# Nanobody variants against a Yersiniaceae plasmid stabilization system protein

Target, a plasmid stabilization system protein from Yersiniaceae: MSRYKIAREAQDDLFDIQRYSQAHWGKAQSDKYLSELSDLFSLLATHPDMGRPVSFHKDLFRFPHQHHVAYFLTTPAGLIFIAIMHKSRSPADTLSMRLHEPEASYQVMLQD

Starting nanobody, numbered sequentially along the chain: QVQLVESGGGSVQAGGSLRLSCAASGTVFIMLTIGWFRQAPGKEREGVAALRGRDGSTYYADSVKGRFTVSLDNAKNTVYLQMNSLKPEDTALYYCAALFTLNLLTLSPSEYDYWGQGTQVTVSA

Predicted structure:
Amino acid sequence: MSRYKIAREAQDDLFDIQRYSQAHWGKAQSDKYLSELSDLFSLLATHPDMGRPVSFHKDLFRFPHQHHVAYFLTTPAGLIFIAIMHKSRSPADTLSMRLHEPEASYQVMLQD
Amino acid sequence: QVQLVESGGGSVQAGGSLRLSCAASGTVFIMLTIGWFRQAPGKEREGVAALRGRDGSTYYADSVKGRFTVSLDNAKNTVYLQMNSLKPEDTALYYCAALFTLNLLTLSPSEYDYWGQGTQVTVSA
Repeated sequence: MSRYKIAREAQDDLFDIQRYSQAHWGKAQSDKYLSELSDLFSLLATHPDMGRPVSFHKDLFRFPHQHHVAYFLTTPAGLIFIAIMHKSRSPADTLSMRLHEPEASYQVMLQD
Repeated sequence: QVQLVESGGGSVQAGGSLRLSCAASGTVFIMLTIGWFRQAPGKEREGVAALRGRDGSTYYADSVKGRFTVSLDNAKNTVYLQMNSLKPEDTALYYCAALFTLNLLTLSPSEYDYWGQGTQVTVSA
């Protein structure tokens, strides 16, 4: 399936990115950047093999775009983006926490 | 968190017009599809119109095509549904809804994640 979902915490990441980029570069550049992330997510949903494996979880992958790195899980139902983090940040604690709460973060989206 | 509040409902005679508003907060509009839905008493909720925030694409139910227009005002964080040439069969509780997706333009209510409380539209003969 070429569908994807964006976990709650990743939606918050995108909101934070919008706030920061709008404040520092204005609405037009912020919208352009978010549109580029949007296009990337669609591309990754159709070509998940573009992602690089993240070693501590077998279904977790990453793909960079300019200032950020998108982290996503592959599932039989499609991709789940769990984080979009600035490339300068160390991801381990954030990813560990978000993977530890999979039922709280994306249980509704997975429809167990 | 996306929060949606509808307004602009009311009573109007057939042939009249109303404009519904859906004020949104905590949202990234470029990353959303916004939909308008309606539910008449005793009927199932049905899709009316949808707008994809990424590119402004729209889709309308056949029953409202040519009469209703959905639009987005990013400066006001508001989605509008302009309803012209209203008919008694347009009487319903109208909802706006949001889907956090980048590609899907749909009138299927089961796909939408966030919902407003609704605003009543009544069209008298």

All structures and binding outcomes here were computed, and none was measured experimentally.

## 1. N103D

N103D: predicted binding improved greatly over the starting design. In CDR3, N103 had hydrogen-bonded to target S42, whereas D103 lay against target S2 and Y4. Binder R54 also gained a hydrogen bond to target S38, so the benefit may have come from a wider adjustment of the interface. This variant became the working design.

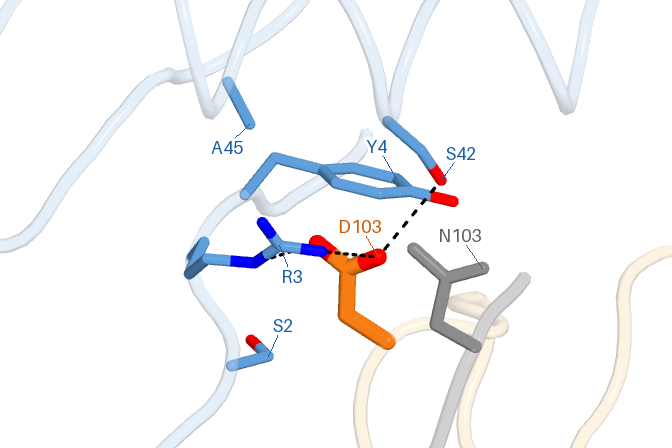
N103D near target S2, Y4 and S42, with the old side chain in gray, the new one in orange and target residues in blue. The close-ups each come from a single predicted structure, whose polar contacts are dashed; a bond that most other predictions lack is treated as absent in the text.

## 2. R54L

With R54L included, the binder was predicted to fall far short of the working design. The CDR2 arginine had formed a salt bridge with target D39 and hydrogen bonds to S38 and the S35 backbone. Leucine kept only the packing against S35, suggesting that this polar stretch of helix called for a charged hydrogen-bond donor. R54 was retained.

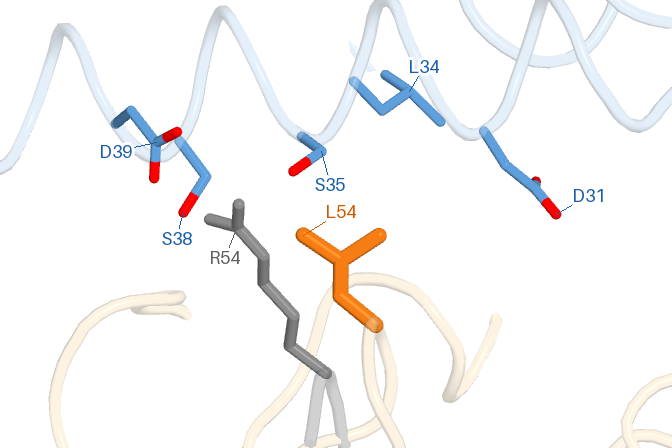
R54L beside target S35, S38 and D39.

## 3. I30E/F100P

The predicted consequence of I30E/F100P was essentially preserved binding. In CDR1, I30 had rested on target D31 and L34, while E30 put a like charge near D31. In CDR3, F100 had contacted target I6, Q11 and L14, while P100 met K5 and I6 and formed a backbone hydrogen bond with I6. Binder T27 gained a hydrogen bond to target Q11. Gains and losses may have cancelled, and neither replacement was kept.

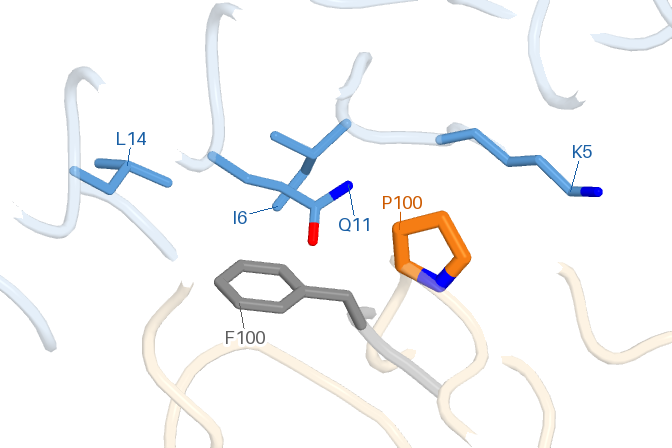
F100P with target K5, I6, Q11 and L14.

## 4. E111Y

When E111Y was applied, predicted binding dropped sharply. E111, in CDR3, had formed a salt bridge with K5 on the target's N-terminal strand, but tyrosine found no stable partner. Losing the charge pair probably outweighed a new hydrogen bond between binder Y114 and target R8. The replacement was discarded.

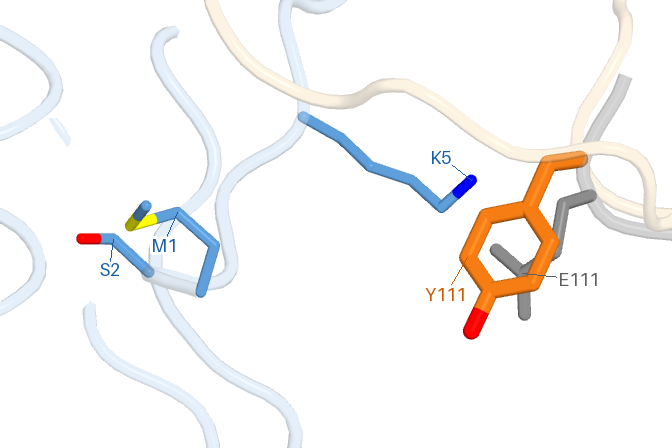
E111Y near target M1, S2 and K5.

## 5. M31L

M31L: computed binding deteriorated relative to the working design. The CDR1 methionine had reached L14, L34 and S38 on the target helices, whereas leucine touched only L14. Both side chains are hydrophobic, so the longer, unbranched shape of methionine probably mattered. M31 stayed.

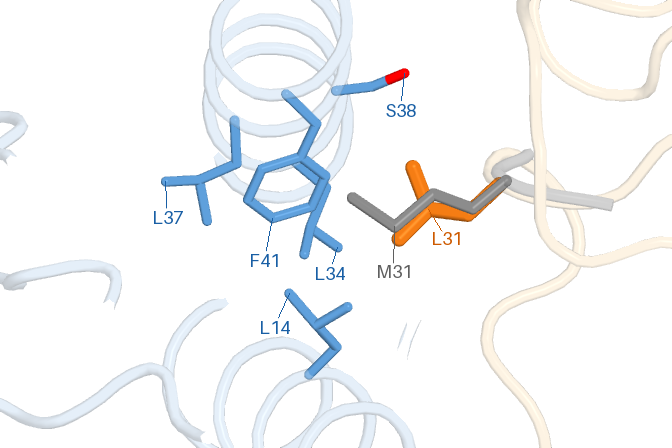
M31L among target L14, L34, L37, S38 and F41.

## 6. T27Y/L104I

With T27Y/L104I, the binder was expected to underperform the working design by a wide margin. In CDR1, T27 had only grazed target F15 and Q18, and Y27 settled against F15. In CDR3, I104 lost the contacts that leucine had made with target M1 and S2. Binder V28, I30 and R54 also lost some packing. The two effects could not be separated, and both replacements were dropped.

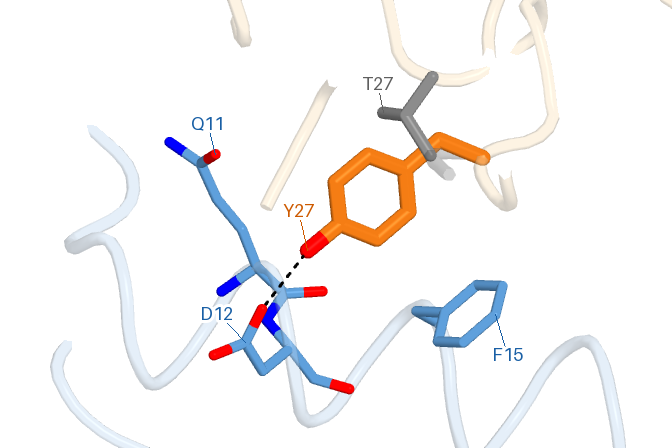
T27Y near target Q11, D12 and F15.

## 7. F100R/T101V

The consequence of F100R/T101V was greatly weakened predicted binding. F100 had covered target I6, Q11 and L14, and its CDR3 neighbour T101 had touched target Y4. The variant could not be placed reliably on the target. A charge on this largely nonpolar patch may have been costly, although valine could also have contributed. The working design was unchanged.

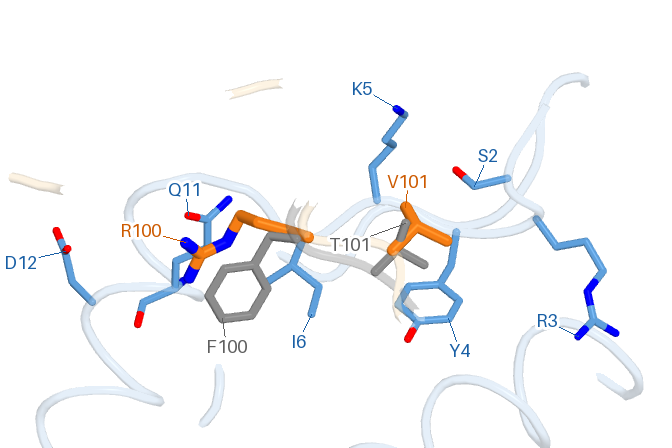
F100R/T101V laid onto the earlier design's pose, near target Y4, K5, I6 and Q11.

## 8. T27G/M31L

When T27G/M31L was introduced, predicted binding went down. Glycine, like threonine, only brushed target F15 and Q18. L31 contacted target L14 and L34 but missed S38, which methionine had reached. The result resembled that of M31L alone, so leucine was a plausible cause. Neither replacement was adopted.

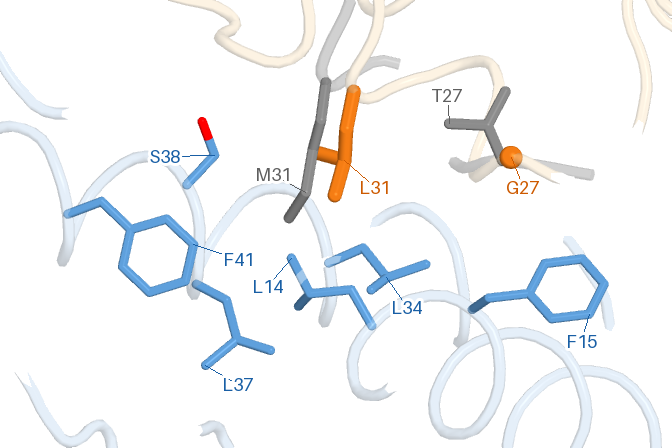
T27G/M31L with target L14, F15, L34 and S38.

## 9. E111D

E111D: predicted binding deteriorated severely. Aspartate kept the negative charge but lost the salt bridge to target K5 and made no other consistent contact. Binder R54 also lost its hydrogen bond to target S38. Taken with E111Y, this suggested that the position needed both the charge and the reach of glutamate, which was retained.

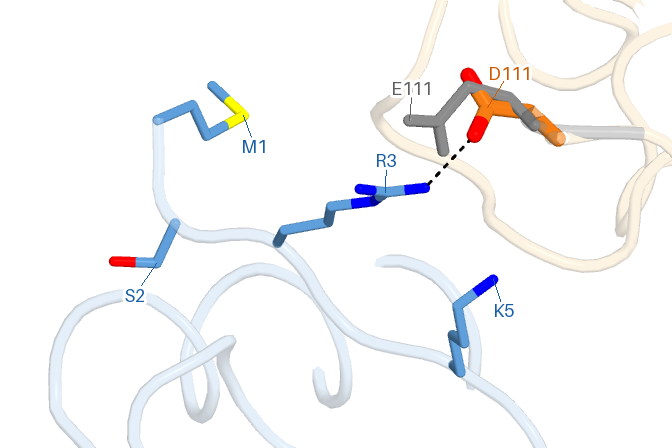
E111D near target R3 and K5.

## 10. V28Y/F100W

With V28Y/F100W included, the binder was predicted to trail the working design badly. V28, in CDR1, had nestled among target L14, F15, Q18 and L34, and F100 had also touched L14. No dependable binding orientation emerged for the variant. Two larger side chains may have crowded this surface, though neither was tested alone. Both were rejected.

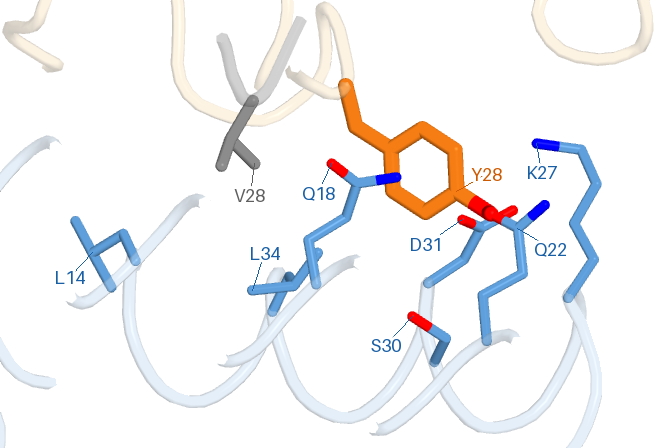
V28Y near target L14, Q18, D31 and L34.

## 11. G26S

The computed consequence of G26S was much weaker binding. In CDR1, serine leaned on target F15, which glycine had scarcely touched. However, binder V28 lost target L34, and R54 lost its contacts with target S35 and S38. Glycine permits backbone shapes that other residues disfavor, so serine may have shifted the loop or the binder's seating. G26 was kept.

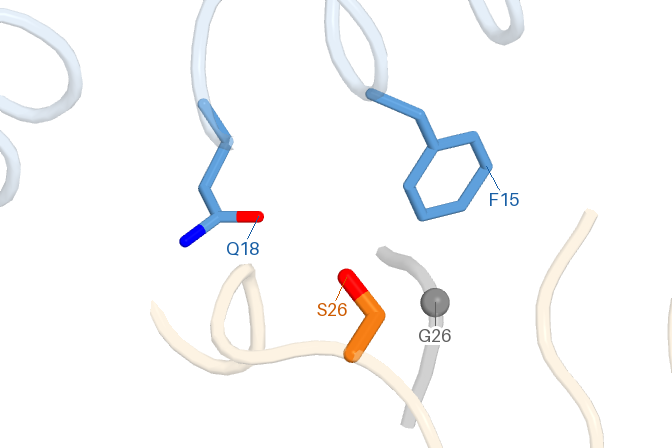
G26S beside target F15 and Q18, with the old binder laid onto the new pose.

## 12. F100S

When F100S was applied, predicted binding fell steeply. The phenyl ring had lain across target I6, Q11 and L14, and without it the binder's position was uncertain. Serine probably offered too little nonpolar surface, whereas proline, tolerated alongside I30E, at least had a nonpolar ring. The replacement was not carried forward.

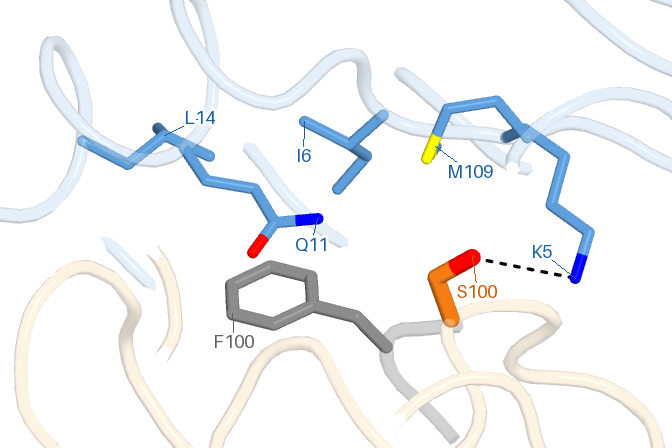
F100S with target K5, I6, Q11 and L14.

## 13. L102V

L102V: predicted binding improved over the working design. In CDR3, L102 had made a backbone hydrogen bond to target Y4, while V102 only skimmed target Y4, S38 and S42. These contacts did not explain the gain, although a smaller side chain may have let neighbouring residues fit better. This variant, N103D/L102V, became the working design.

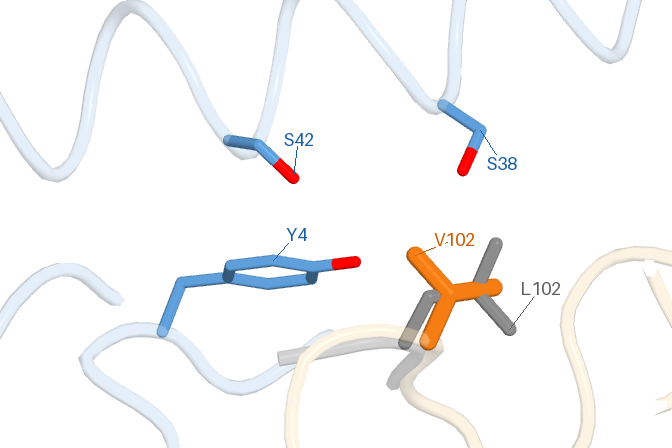
L102V near target Y4, S38 and S42.

## 14. M31K/D103E

With M31K/D103E, the binder was expected to perform far below the working design. M31 had by then been seated among target L14, L34, L37, S38 and F41, and D103 had touched target Y4 and hydrogen-bonded to S42. The variant yielded no trustworthy arrangement on the target. Placing lysine in a hydrophobic pocket was a likely penalty, but the longer acid at 103 could not be excluded. Both were discarded.

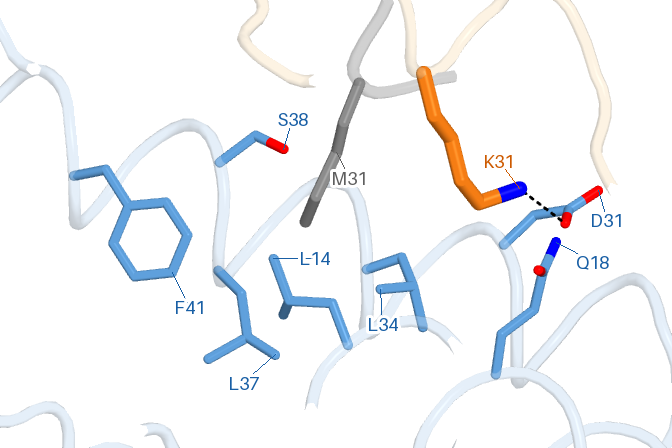
M31K among target L14, L34, L37, S38 and F41.

## 15. F100Y/T101N

The predicted consequence of F100Y/T101N was strengthened binding. Y100 kept the contacts with target I6 and Q11 but not L14. T101 had hydrogen-bonded to target S2, whereas N101 bonded to the backbone of target Y4 and still packed against that residue. Binder E111 gained a salt bridge with target R3. Better engagement of the target strand may have been responsible, though neither replacement could be credited alone. Both entered the working design.

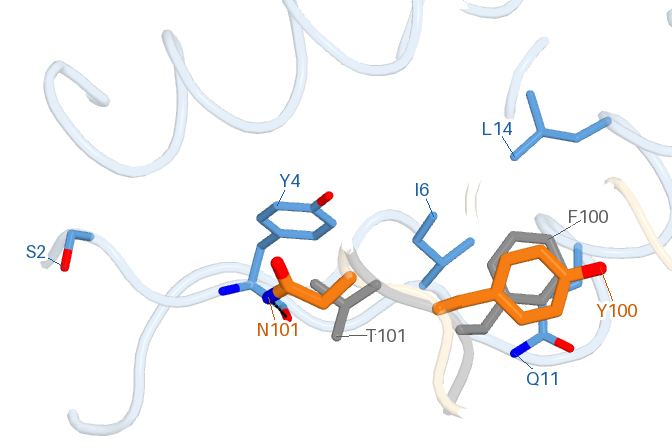
F100Y/T101N with target S2, Y4, I6, Q11 and L14.

## 16. L104I

When L104I was applied, predicted binding stayed about level. In this working design, L104 no longer rested on target M1 and S2, and both leucine and isoleucine made only marginal contact with target R3. The swap therefore probably had little to disturb, unlike in variant 6, where L104 had been engaged and T27Y was also present. L104 was retained.

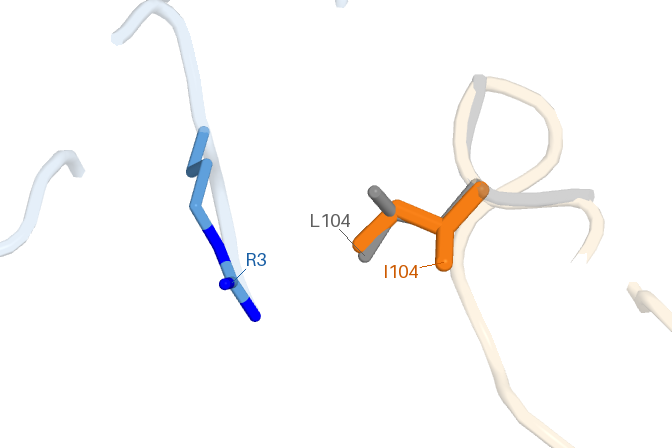
L104I beside target R3.

## 17. I30Y

I30Y: predicted binding declined from that of the working design. Isoleucine had packed against target D31 and L34, but tyrosine held no lasting contact, and binder R54 lost its packing on target S35. The large ring probably fitted this helix surface poorly. I30 was kept.

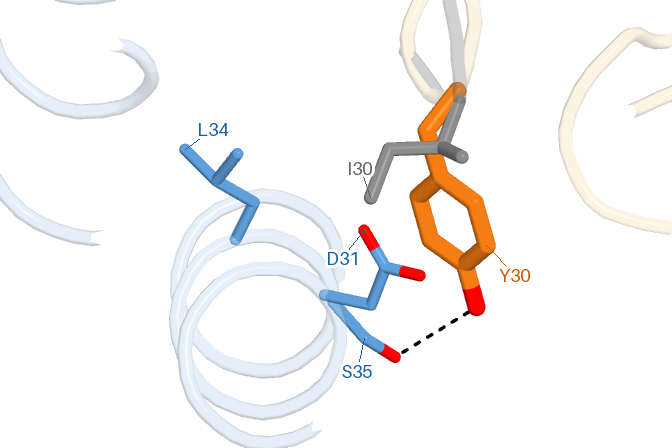
I30Y near target D31, L34 and S35.

## Final design and the target's preferences

The best design was variant 15, which carried F100Y/T101N/L102V/N103D. It was predicted to bind far better than the starting nanobody, with a confidently modelled interface.

Final sequence: QVQLVESGGGSVQAGGSLRLSCAASGTVFIMLTIGWFRQAPGKEREGVAALRGRDGSTYYADSVKGRFTVSLDNAKNTVYLQMNSLKPEDTALYYCAALYNVDLLTLSPSEYDYWGQGTQVTVSA

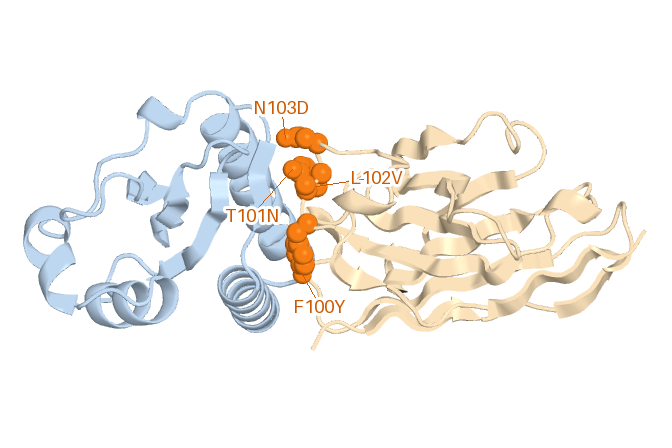
The whole final complex, with the target in pale blue, the binder in pale orange and side chains that differ from the start as orange spheres.

On the target helices, the predictions favored aliphatic CDR1 side chains: V28 against target L14, F15, Q18 and L34, I30 against D31 and L34, and a long, flexible M31 in the pocket lined by L14, L34, L37 and F41. They also favored a positive R54 in CDR2 opposite target D39.

In CDR3, they favored phenylalanine or tyrosine at 100 over target I6 and Q11, with proline tolerated in one pairing. The preferred loop combined Y100 with N101 bonded to the target Y4 backbone, a compact V102, and D103 bonded to target S42. Binder E111 supplied an acid long enough to reach target R3 or K5, and Y114 hydrogen-bonded to target Q11.

The predictions argued against losing either salt bridge, and against serine at binder positions 26 or 100, tyrosine at 30 and leucine at 31. Added bulk at 27, 28 or 100 and positive charge at 31 or 100 also appeared unfavorable, although that evidence came only from paired replacements.